The target is UPF0102 protein CAP35_10825 from Chitinophagaceae.

Target sequence: MGKHKETGIKGEHIAENFLLKKGYNVLFTNWRSGKKEVDIIAETAGTIVIVEVKTRRNFDFGFPEEAVTPAKQAHLKAAAEVFFDQNRQYQDVRFDIISILLKGDAVAEIKHFEDAFY

Starting nanobody, numbered sequentially: QVQLVESGGGVVQPGRSLRLSCAASGSTSSIRIMGWYRQAPGKQRELVASINLLIALTNYADSVKGRFTISRDNSKNTMYLQMNSLKPEDTAVYYCYAQAYLRLPNGSNLALNYWGQGTQVTVSS

Computed backbone of the complex, before any changes:
Amino acid sequence: MGKHKETGIKGEHIAENFLLKKGYNVLFTNWRSGKKEVDIIAETAGTIVIVEVKTRRNFDFGFPEEAVTPAKQAHLKAAAEVFFDQNRQYQDVRFDIISILLKGDAVAEIKHFEDAFY
Amino acid sequence: QVQLVESGGGVVQPGRSLRLSCAASGSTSSIRIMGWYRQAPGKQRELVASINLLIALTNYADSVKGRFTISRDNSKNTMYLQMNSLKPEDTAVYYCYAQAYLRLPNGSNLALNYWGQGTQVTVSS
């Protein structure tokens, strides 16, 4: 329990740094409104980017970019609608996945799937 | 409320070194990321180096790797950028940057971005 949670939390901080290096403006981490949750909400060039972070410690399980189920996609879209109701200055949204593979304490791989679903 | 004050900029010859400092004051316990950006005339502001204070992860622009080192003195709330082997293309205004977080009542972490005034670094023969 604690190790899986620590892996996810570390992954989210790694994703933050990755986005910063790419020039994104992070607006929220662990964004919540009611039961809606989003790992990272960022902005780039006026576009809101809803980011799902997938972190794992084993490489031999399929690629994580395919792990966002239709149910999760619908959840993130609903969360984006709530976010935009609260932040009407923004008009454009994109949904991204950041996939992180850890080997011990080291980052073995970061993949960024821009516009991963609609 | 975080205030950032840079120092250490100046004019130097190619191949020389400078050390930039950024002193943070105010609500500094909420800072999670500190770093340096630079902007040359006619160019976009770019990340030079950053450090995540929770996981000690550093990032460097490819153009400065091996020449620049970011570090922090926790006892002084001061971040440094050691710039070695300076080149004319390093000429820019260098800005200190901090990202802090405010935990909202609903549990969200709102990111708050703070910038220094900038300090000029000029590398010319």
């Amino acid at each position: 329990m604690g190790k899986h949670k620590e892996t996810g939390i570390k992954g989210e901080h790694i994703a933050e740094n990755f986005l910063l290096k790419k020039g994104y403006n992070v607006l929220f981490t662990n964004w919540r409104s009611g039961k809606k949750e989003v790992d990272i909400i960022a902005e780039t060039a006026g576009t809101i980017v809803i980011v799902e972070v997938k972190t794992r410690r084993n490489f031999d399980f399929g690629f994580p970019e395919e792990a966002v189920t239709p149910a999760k996609q619908a959840h993130l879209k609903a969360a984006a609608e709530v976010f935009f109701d609260q932040n009407r200055q923004y008009q454009d949204v994109r949904f991204d996945i950041i996939s992180i593979l850890l080997k011990g304490d080291a980052v073995a791989e970061i993949k960024h799937f821009e516009d991963a679903f609609y | 409320q975080v205030q950032l004050v840079e120092s250490g900029g100046g004019v130097v010859q190619p191949g020389r070194s400078l050390r930039l400092s950024c002193a943070a004051s105010g609500s500094t316990s909420s800072i999670r990321i500190m770093g340096w950006y630079r902007q040359a005339p006619g160019k976009q502001r770019e990340l030079v180096a950053s450090i995540n204070l929770l996981i000690a992860l550093t990032n460097y622009a490819d153009s400065v790797k091996g020449r620049f080192t970011i570090s922090r003195d926790n006892s002084k709330n001061t971040m440094y950028l050691q710039m070695n082997s300076l080149k004319p293309e390093d000429t820019a205004v260098y800005y200190c940057y901090a990202q802090a977080y405010l935990r909202l009542p609903n549990g969200s972490n709102l990111a708050l971005n703070y910038w220094g005034q900038g300090t000029q670094v000029t590398v010319s023969s």

Nothing here was measured: every structure and effect on binding is a computed prediction.

The first variant carried Y97I and L110Y in the binder's CDR3, where Y97 had rested against target L20 and L110 against target F28. In silico, affinity fell far below that of the starting design, which remained the reference, the design to beat. No reliable binding arrangement emerged, so neither mutation could be singled out.

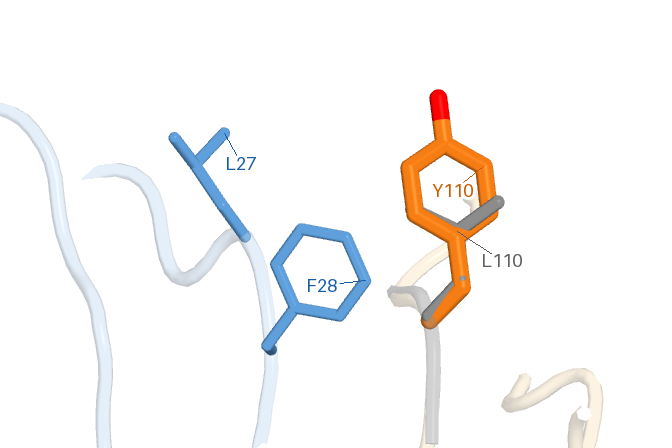
L110Y beside target L27 and F28, with the old side chain gray, the new one orange and target residues blue. Dashes in these pictures mark polar contacts in a single prediction; the text follows the consensus of the predictions, so the two can differ.

Next came L57W in CDR2, with Q99P, G107H and N109Y in CDR3. L57 had touched target N17, Q99 had grazed target E16 and V26, and G107 and N109 had hydrogen-bonded to target N30 and T29, respectively. With these applied, binding was expected to weaken sharply. The complex was uncertain; proline and several bulky rings may have disturbed the loops.

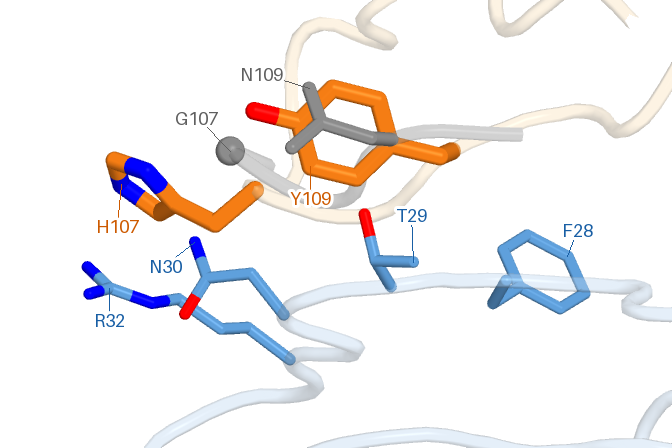
N109Y and G107H, overlaid on the reference pose, near target F28, T29, N30 and R32.

The binder then received N52I, L54F, L104Y and L110W. N52 had hydrogen-bonded to target N17, L54 had met target H13, and both L104 (faintly) and L110 had touched target F28. The predicted outcome was a large decline. No dependable pose was found, though isoleucine could not have kept the side-chain hydrogen bonding of N52.

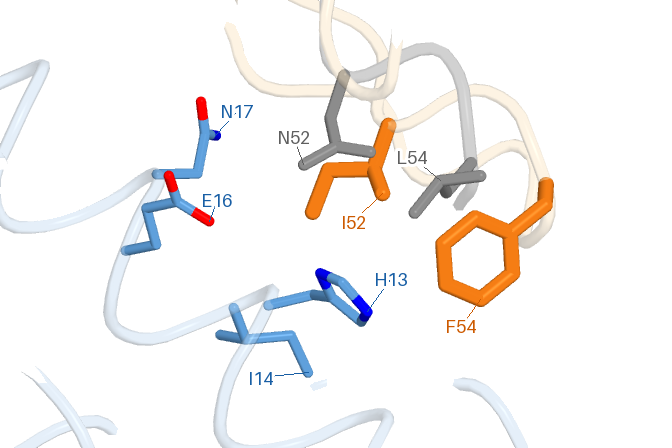
N52I and L54F near target H13, I14, E16 and N17.

Y97K and S108E put charges into CDR3, replacing the tyrosine against target L20 and a serine that touched target F28 and hydrogen-bonded to the target's R32 backbone. Modelled affinity dropped far below the reference. The binder's placement was unclear, but burying charges beside hydrophobic residues could have been costly.

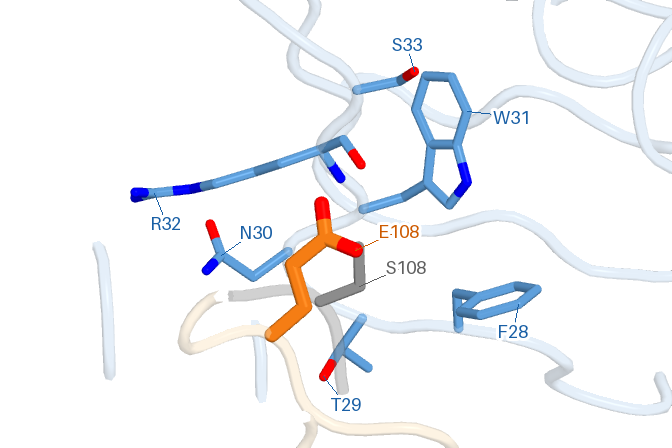
S108E, overlaid on the reference pose, beside target residues F28 through S33.

S50D changed a CDR2 serine that brushed target L20, while L110I reshaped the leucine on target F28. With both applied, contact with the target was predicted to weaken greatly. There was no trustworthy pose to explain it, although aspartate is generally a poor neighbor for leucine.

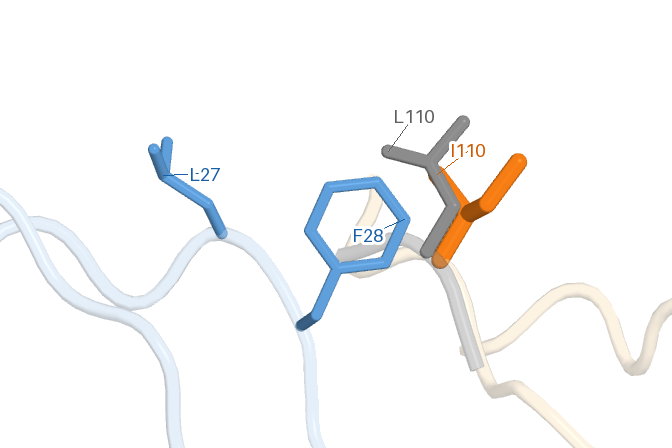
L110I beside target L27 and F28.

S108G and L110F altered two binder residues lying against target F28, the serine also bonding to the target's R32 backbone. The computed result was a steep decline. The binding mode was unresolved; glycine removed a hydroxyl and may have loosened the loop.

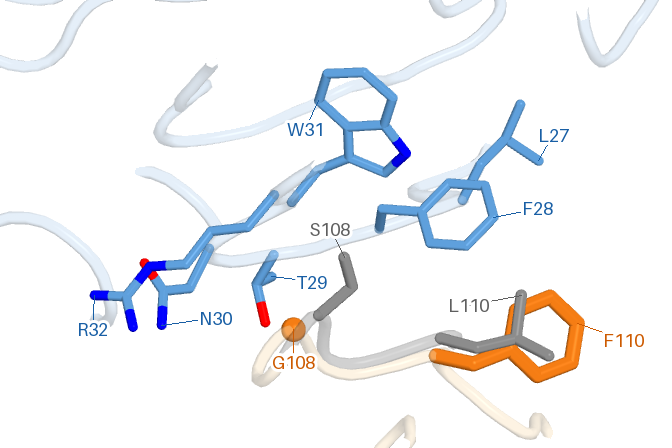
S108G and L110F beside target residues L27 through R32.

Another variant paired S108T, at that same serine, with N59R in CDR2. N59 had hydrogen-bonded to the target's N17 backbone and leaned on target K21. In silico, affinity was far poorer than the reference's. No convincing complex formed. Threonine retained a hydroxyl, whereas arginine may have been repelled by the target's lysine.

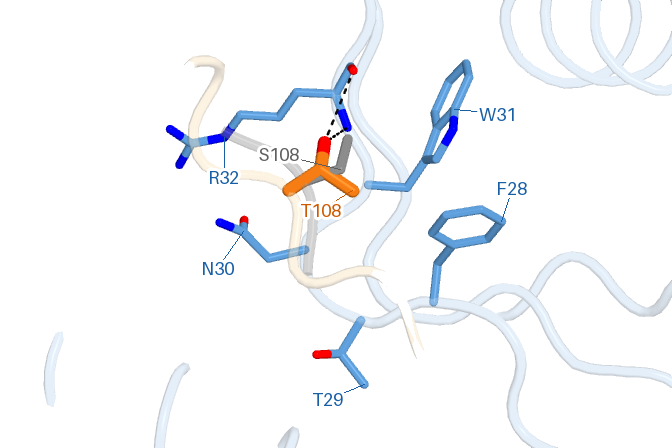
S108T beside target residues F28 through R32.

I33V, L57R, G107T and N109S spanned all three CDRs. I33 had touched target L20 and L57 target N17, while G107 and N109 had bonded to target N30 and T29. Together they were expected to weaken binding severely. The pose was too uncertain to reveal why, and the starting design remained the reference.

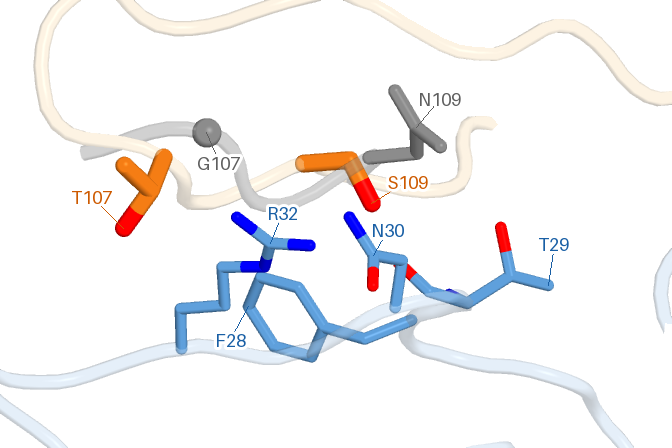
N109S and G107T, overlaid on the reference pose, near target F28, T29, N30 and R32.

N52H and Y101R followed. N52 had hydrogen-bonded to target N17, and Y101 had hydrogen-bonded to target E16 while touching target T29. The predicted outcome was a large improvement, and this variant became the reference. H52 lay against target H13 and N17 and hydrogen-bonded to target E16, with which R101 formed a salt bridge. Binder L57 also reached target I14. Giving the glutamate both a new hydrogen bond and a positive partner probably helped, though the two mutations' shares were unknown.

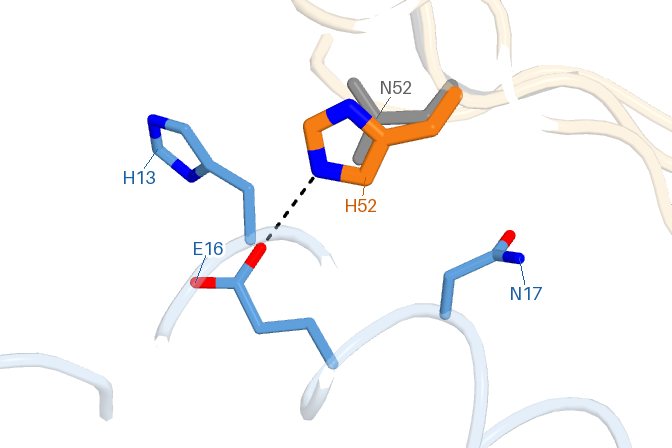
N52H near target H13, E16 and N17.

On this background, L54A shortened the leucine on target H13, and A111L enlarged a CDR3 alanine that touched target V26 and L27 and paired with the latter's backbone. Modelled affinity declined relative to the reference. Both positions kept their contacts and binder N113 regained a bond to target N25, but L57 left target I14 and N59 lost its bond to the target's N17 backbone. A small shift of CDR2 may have been responsible.

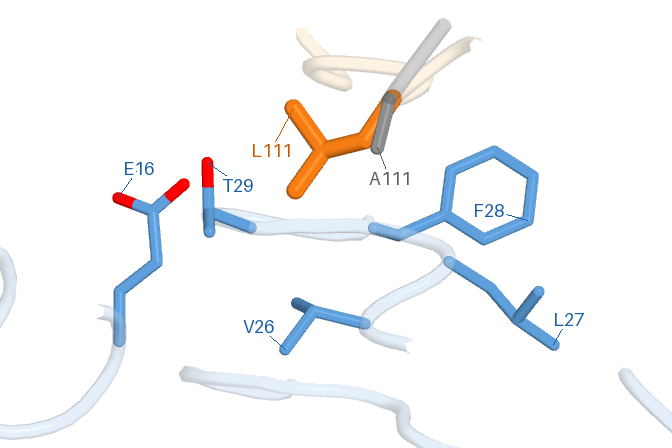
A111L near target E16 and V26 through T29.

The next variant combined R32P, L57V, N106T and L110W. The binder's R32, in CDR1, had no stable contact; L57 had touched target I14 and N17, N106 had bonded to the target's R32 backbone, and L110 had met target F28. Binding was predicted to weaken markedly. W110 still met target F28, but T106 lost the hydrogen bond and V57 only grazed target N17. Binder I33 left target L20, and N59 and Y60 lost hydrogen bonds. These losses apparently outweighed new packing on target N17 and W31.

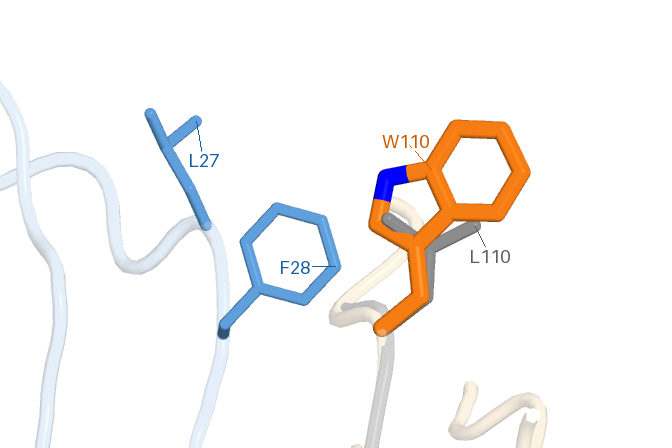
L110W beside target L27 and F28.

R32N, L54A, S108T and L110R were then applied together. The binder's R32 had lacked a steady partner, L54 had touched target H13, and S108 and L110 had touched target F28, with S108 also bonding to the target's R32 backbone. The computed outcome was an improvement, and all four were carried into the new reference. Binder N32 and Q99 now hydrogen-bonded to target E16, R101 to target H13, and N113 to target N25. T108 kept the serine's contacts and added target W31, while A54 and R110 retained their partners. The richer polar network plausibly outweighed lost packing on target I14 and V26. L54A and S108T had both appeared in losing variants, showing that a combination's result says little about each member.

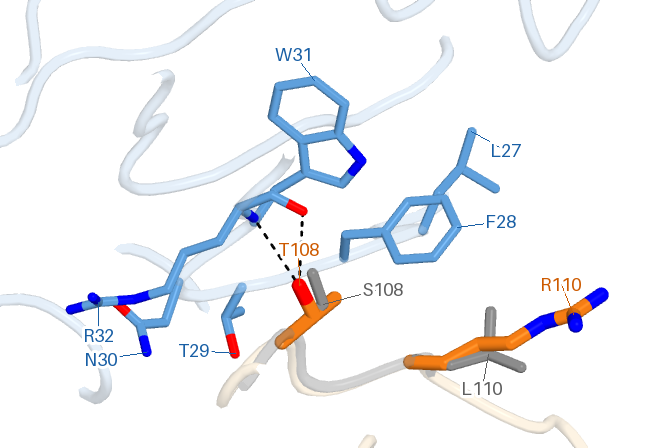
S108T and L110R beside target residues L27 through R32.

S50A and T108V each removed a binder hydroxyl. S50 had skimmed target N17 and L20; T108 had touched target F28 and W31 and bonded to the target's R32 backbone. In silico, affinity fell far below the reference. A50 only skimmed target L20, V108 packed without the hydrogen bond, and N59 lost its bond to the target's N17 backbone. Valine closely matches threonine in shape, suggesting that the hydroxyl mattered, although S50A may have contributed.

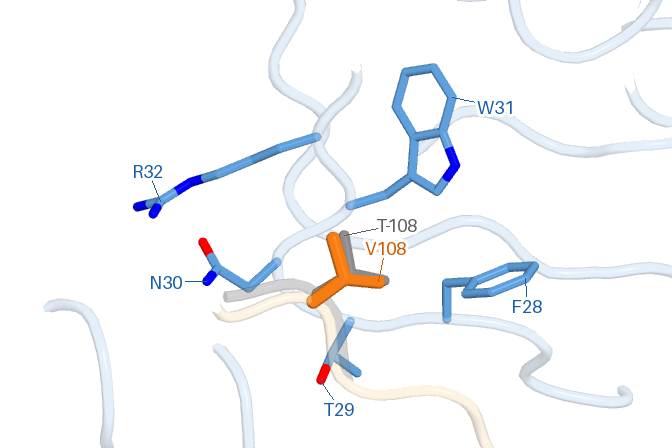
T108V beside target residues F28 through R32.

N59H replaced the asparagine that hydrogen-bonded to target N17 and touched target K21, and G107L replaced the glycine whose backbone bonded to target N30. With these applied, binding was expected to weaken substantially. H59 kept only the lysine contact, while L107 retained its bond and touched target R32. Binder Q99 lost its bond to target E16, and N109 its packing on target T29. The missing hydrogen bonds were a likely cause.

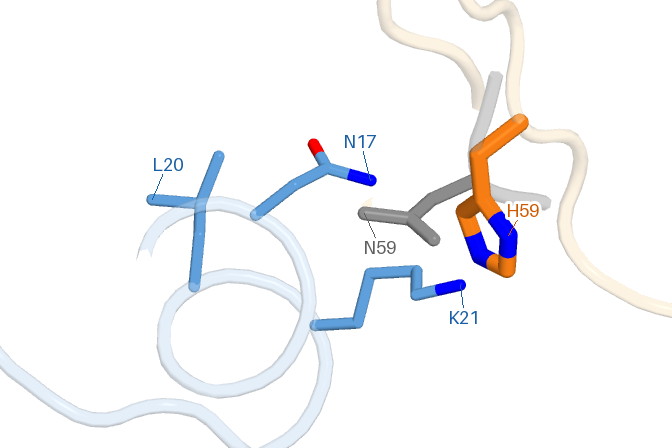
N59H near target N17, L20 and K21.

The binder next received A54D, Q99M, G107Q and R110Y. A54 had touched target H13 and R110 target F28, while Q99 had bonded to target E16 and G107 to target N30. The predicted outcome was a large decline. Q107 and Y110 preserved their contacts, but D54 brought negative charge near target E16, and M99 merely packed against it. H52 gained a bond to the target's H13 backbone, while N59 and R101 lost bonds to target N17 and T29. Poorer complementarity around the glutamate probably contributed.

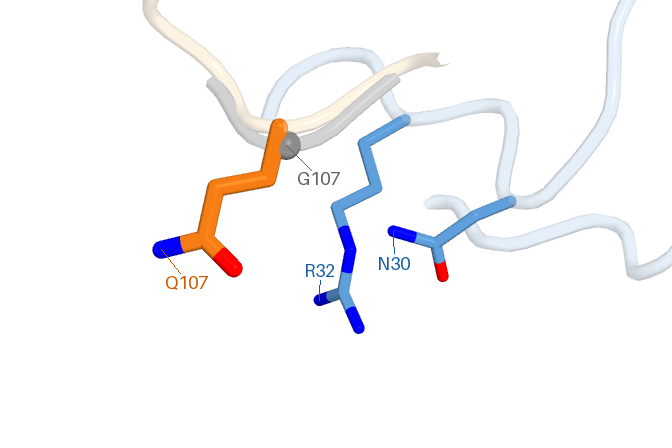
G107Q near target N30 and R32.

I55L, N59P, N106K and G107T changed a CDR2 isoleucine on target H13 and I14, along with the binder residues bonded to target N17, R32 and N30, respectively. Modelled affinity was far below the reference. No credible pose emerged; proline could not replace the asparagine's hydrogen bonding, and lysine may have been repelled by target R32.

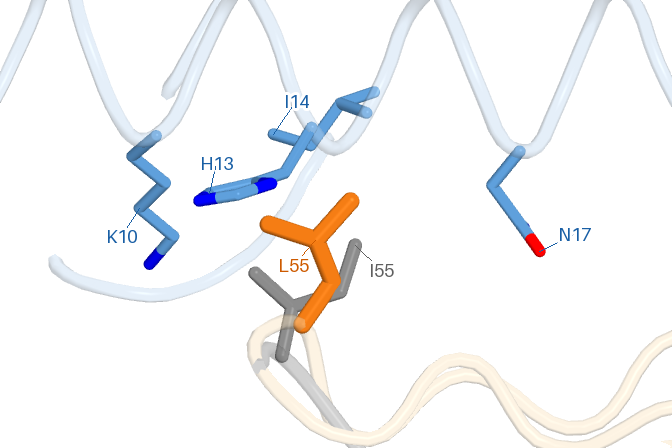
I55L, overlaid on the reference pose, near target K10, H13, I14 and N17.

N32T and R101N altered two partners of target E16. Binder N32 had hydrogen-bonded to it, and R101 had formed the salt bridge while bonding to target H13 and T29. With both applied, binding was predicted to weaken. T32 and N101 hardly reached the glutamate, suggesting that polarity was insufficient without the length or charge to engage it.

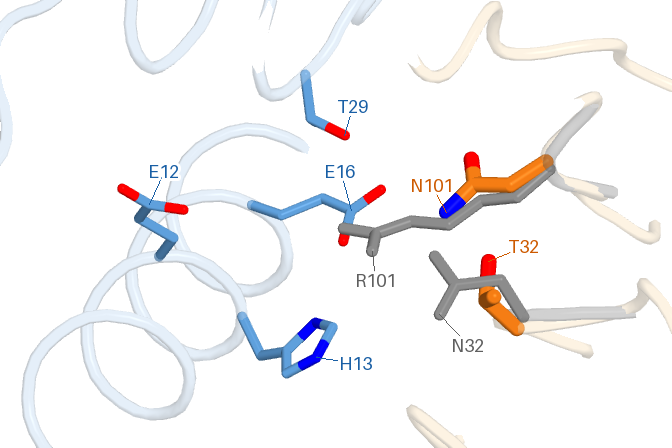
R101N and N32T near target E12, H13, E16 and T29.

N59I and T108Y replaced the asparagine against target N17 and K21 and the threonine against target F28, W31 and R32. The computed outcome was a large decline. The complex could not be placed reliably, but isoleucine lacked the amide, and tyrosine may have been too large for the threonine's site.

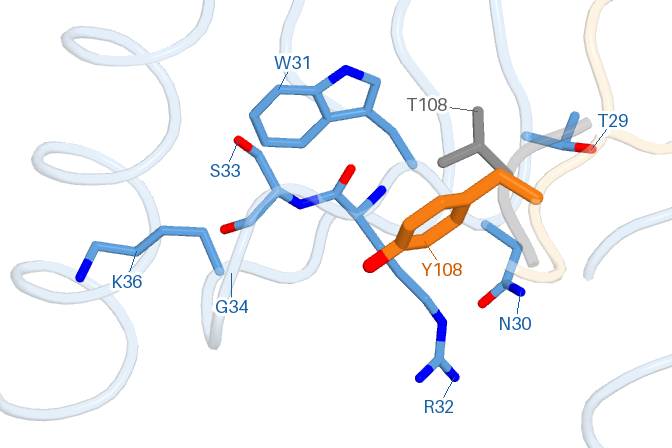
T108Y, overlaid on the reference pose, near target T29 through G34 and K36.

The best design overall carried R32N, N52H, L54A, Y101R, S108T and L110R. It was predicted to bind far better than the start, with a confidently modelled interface.

Final sequence: QVQLVESGGGVVQPGRSLRLSCAASGSTSSINIMGWYRQAPGKQRELVASIHLAIALTNYADSVKGRFTISRDNSKNTMYLQMNSLKPEDTAVYYCYAQARLRLPNGTNRALNYWGQGTQVTVSS

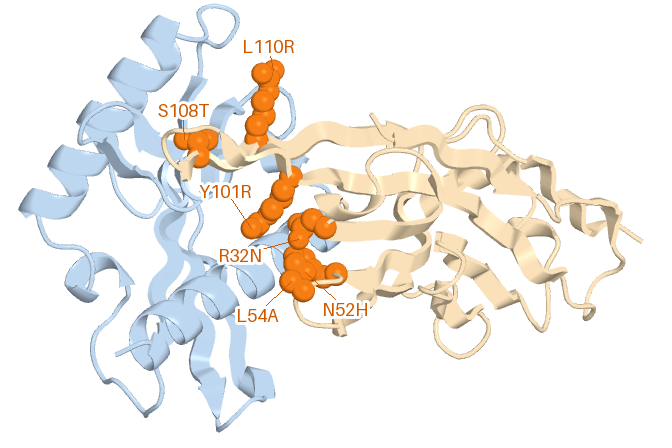
The final complex, with the target pale blue, the binder pale orange and the changed side chains as orange spheres.

The predictions favor surrounding target E16 with hydrogen-bond donors and a positive charge, supplied by binder N32, H52, Q99 and R101. Along the same target helix, they favor hydrophobic I33 against L20, I55 against H13 and I14, and the amide of N59 against N17. They also favor CDR3 running beside the target's strand, with backbone pairing from binder N109 and A111, hydrogen bonds from N106 and N113, and a small hydroxyl-bearing residue at 108 beside target F28 and W31. Position 110 touched target F28 with quite different side chains, and no variant with an aromatic there improved.

The predictions disfavor negative charge near target E16, shortening its partners, losing the hydroxyl at binder position 108, and replacing binder N59 or G107. Because every variant combined mutations, these preferences remain inferences rather than isolated effects.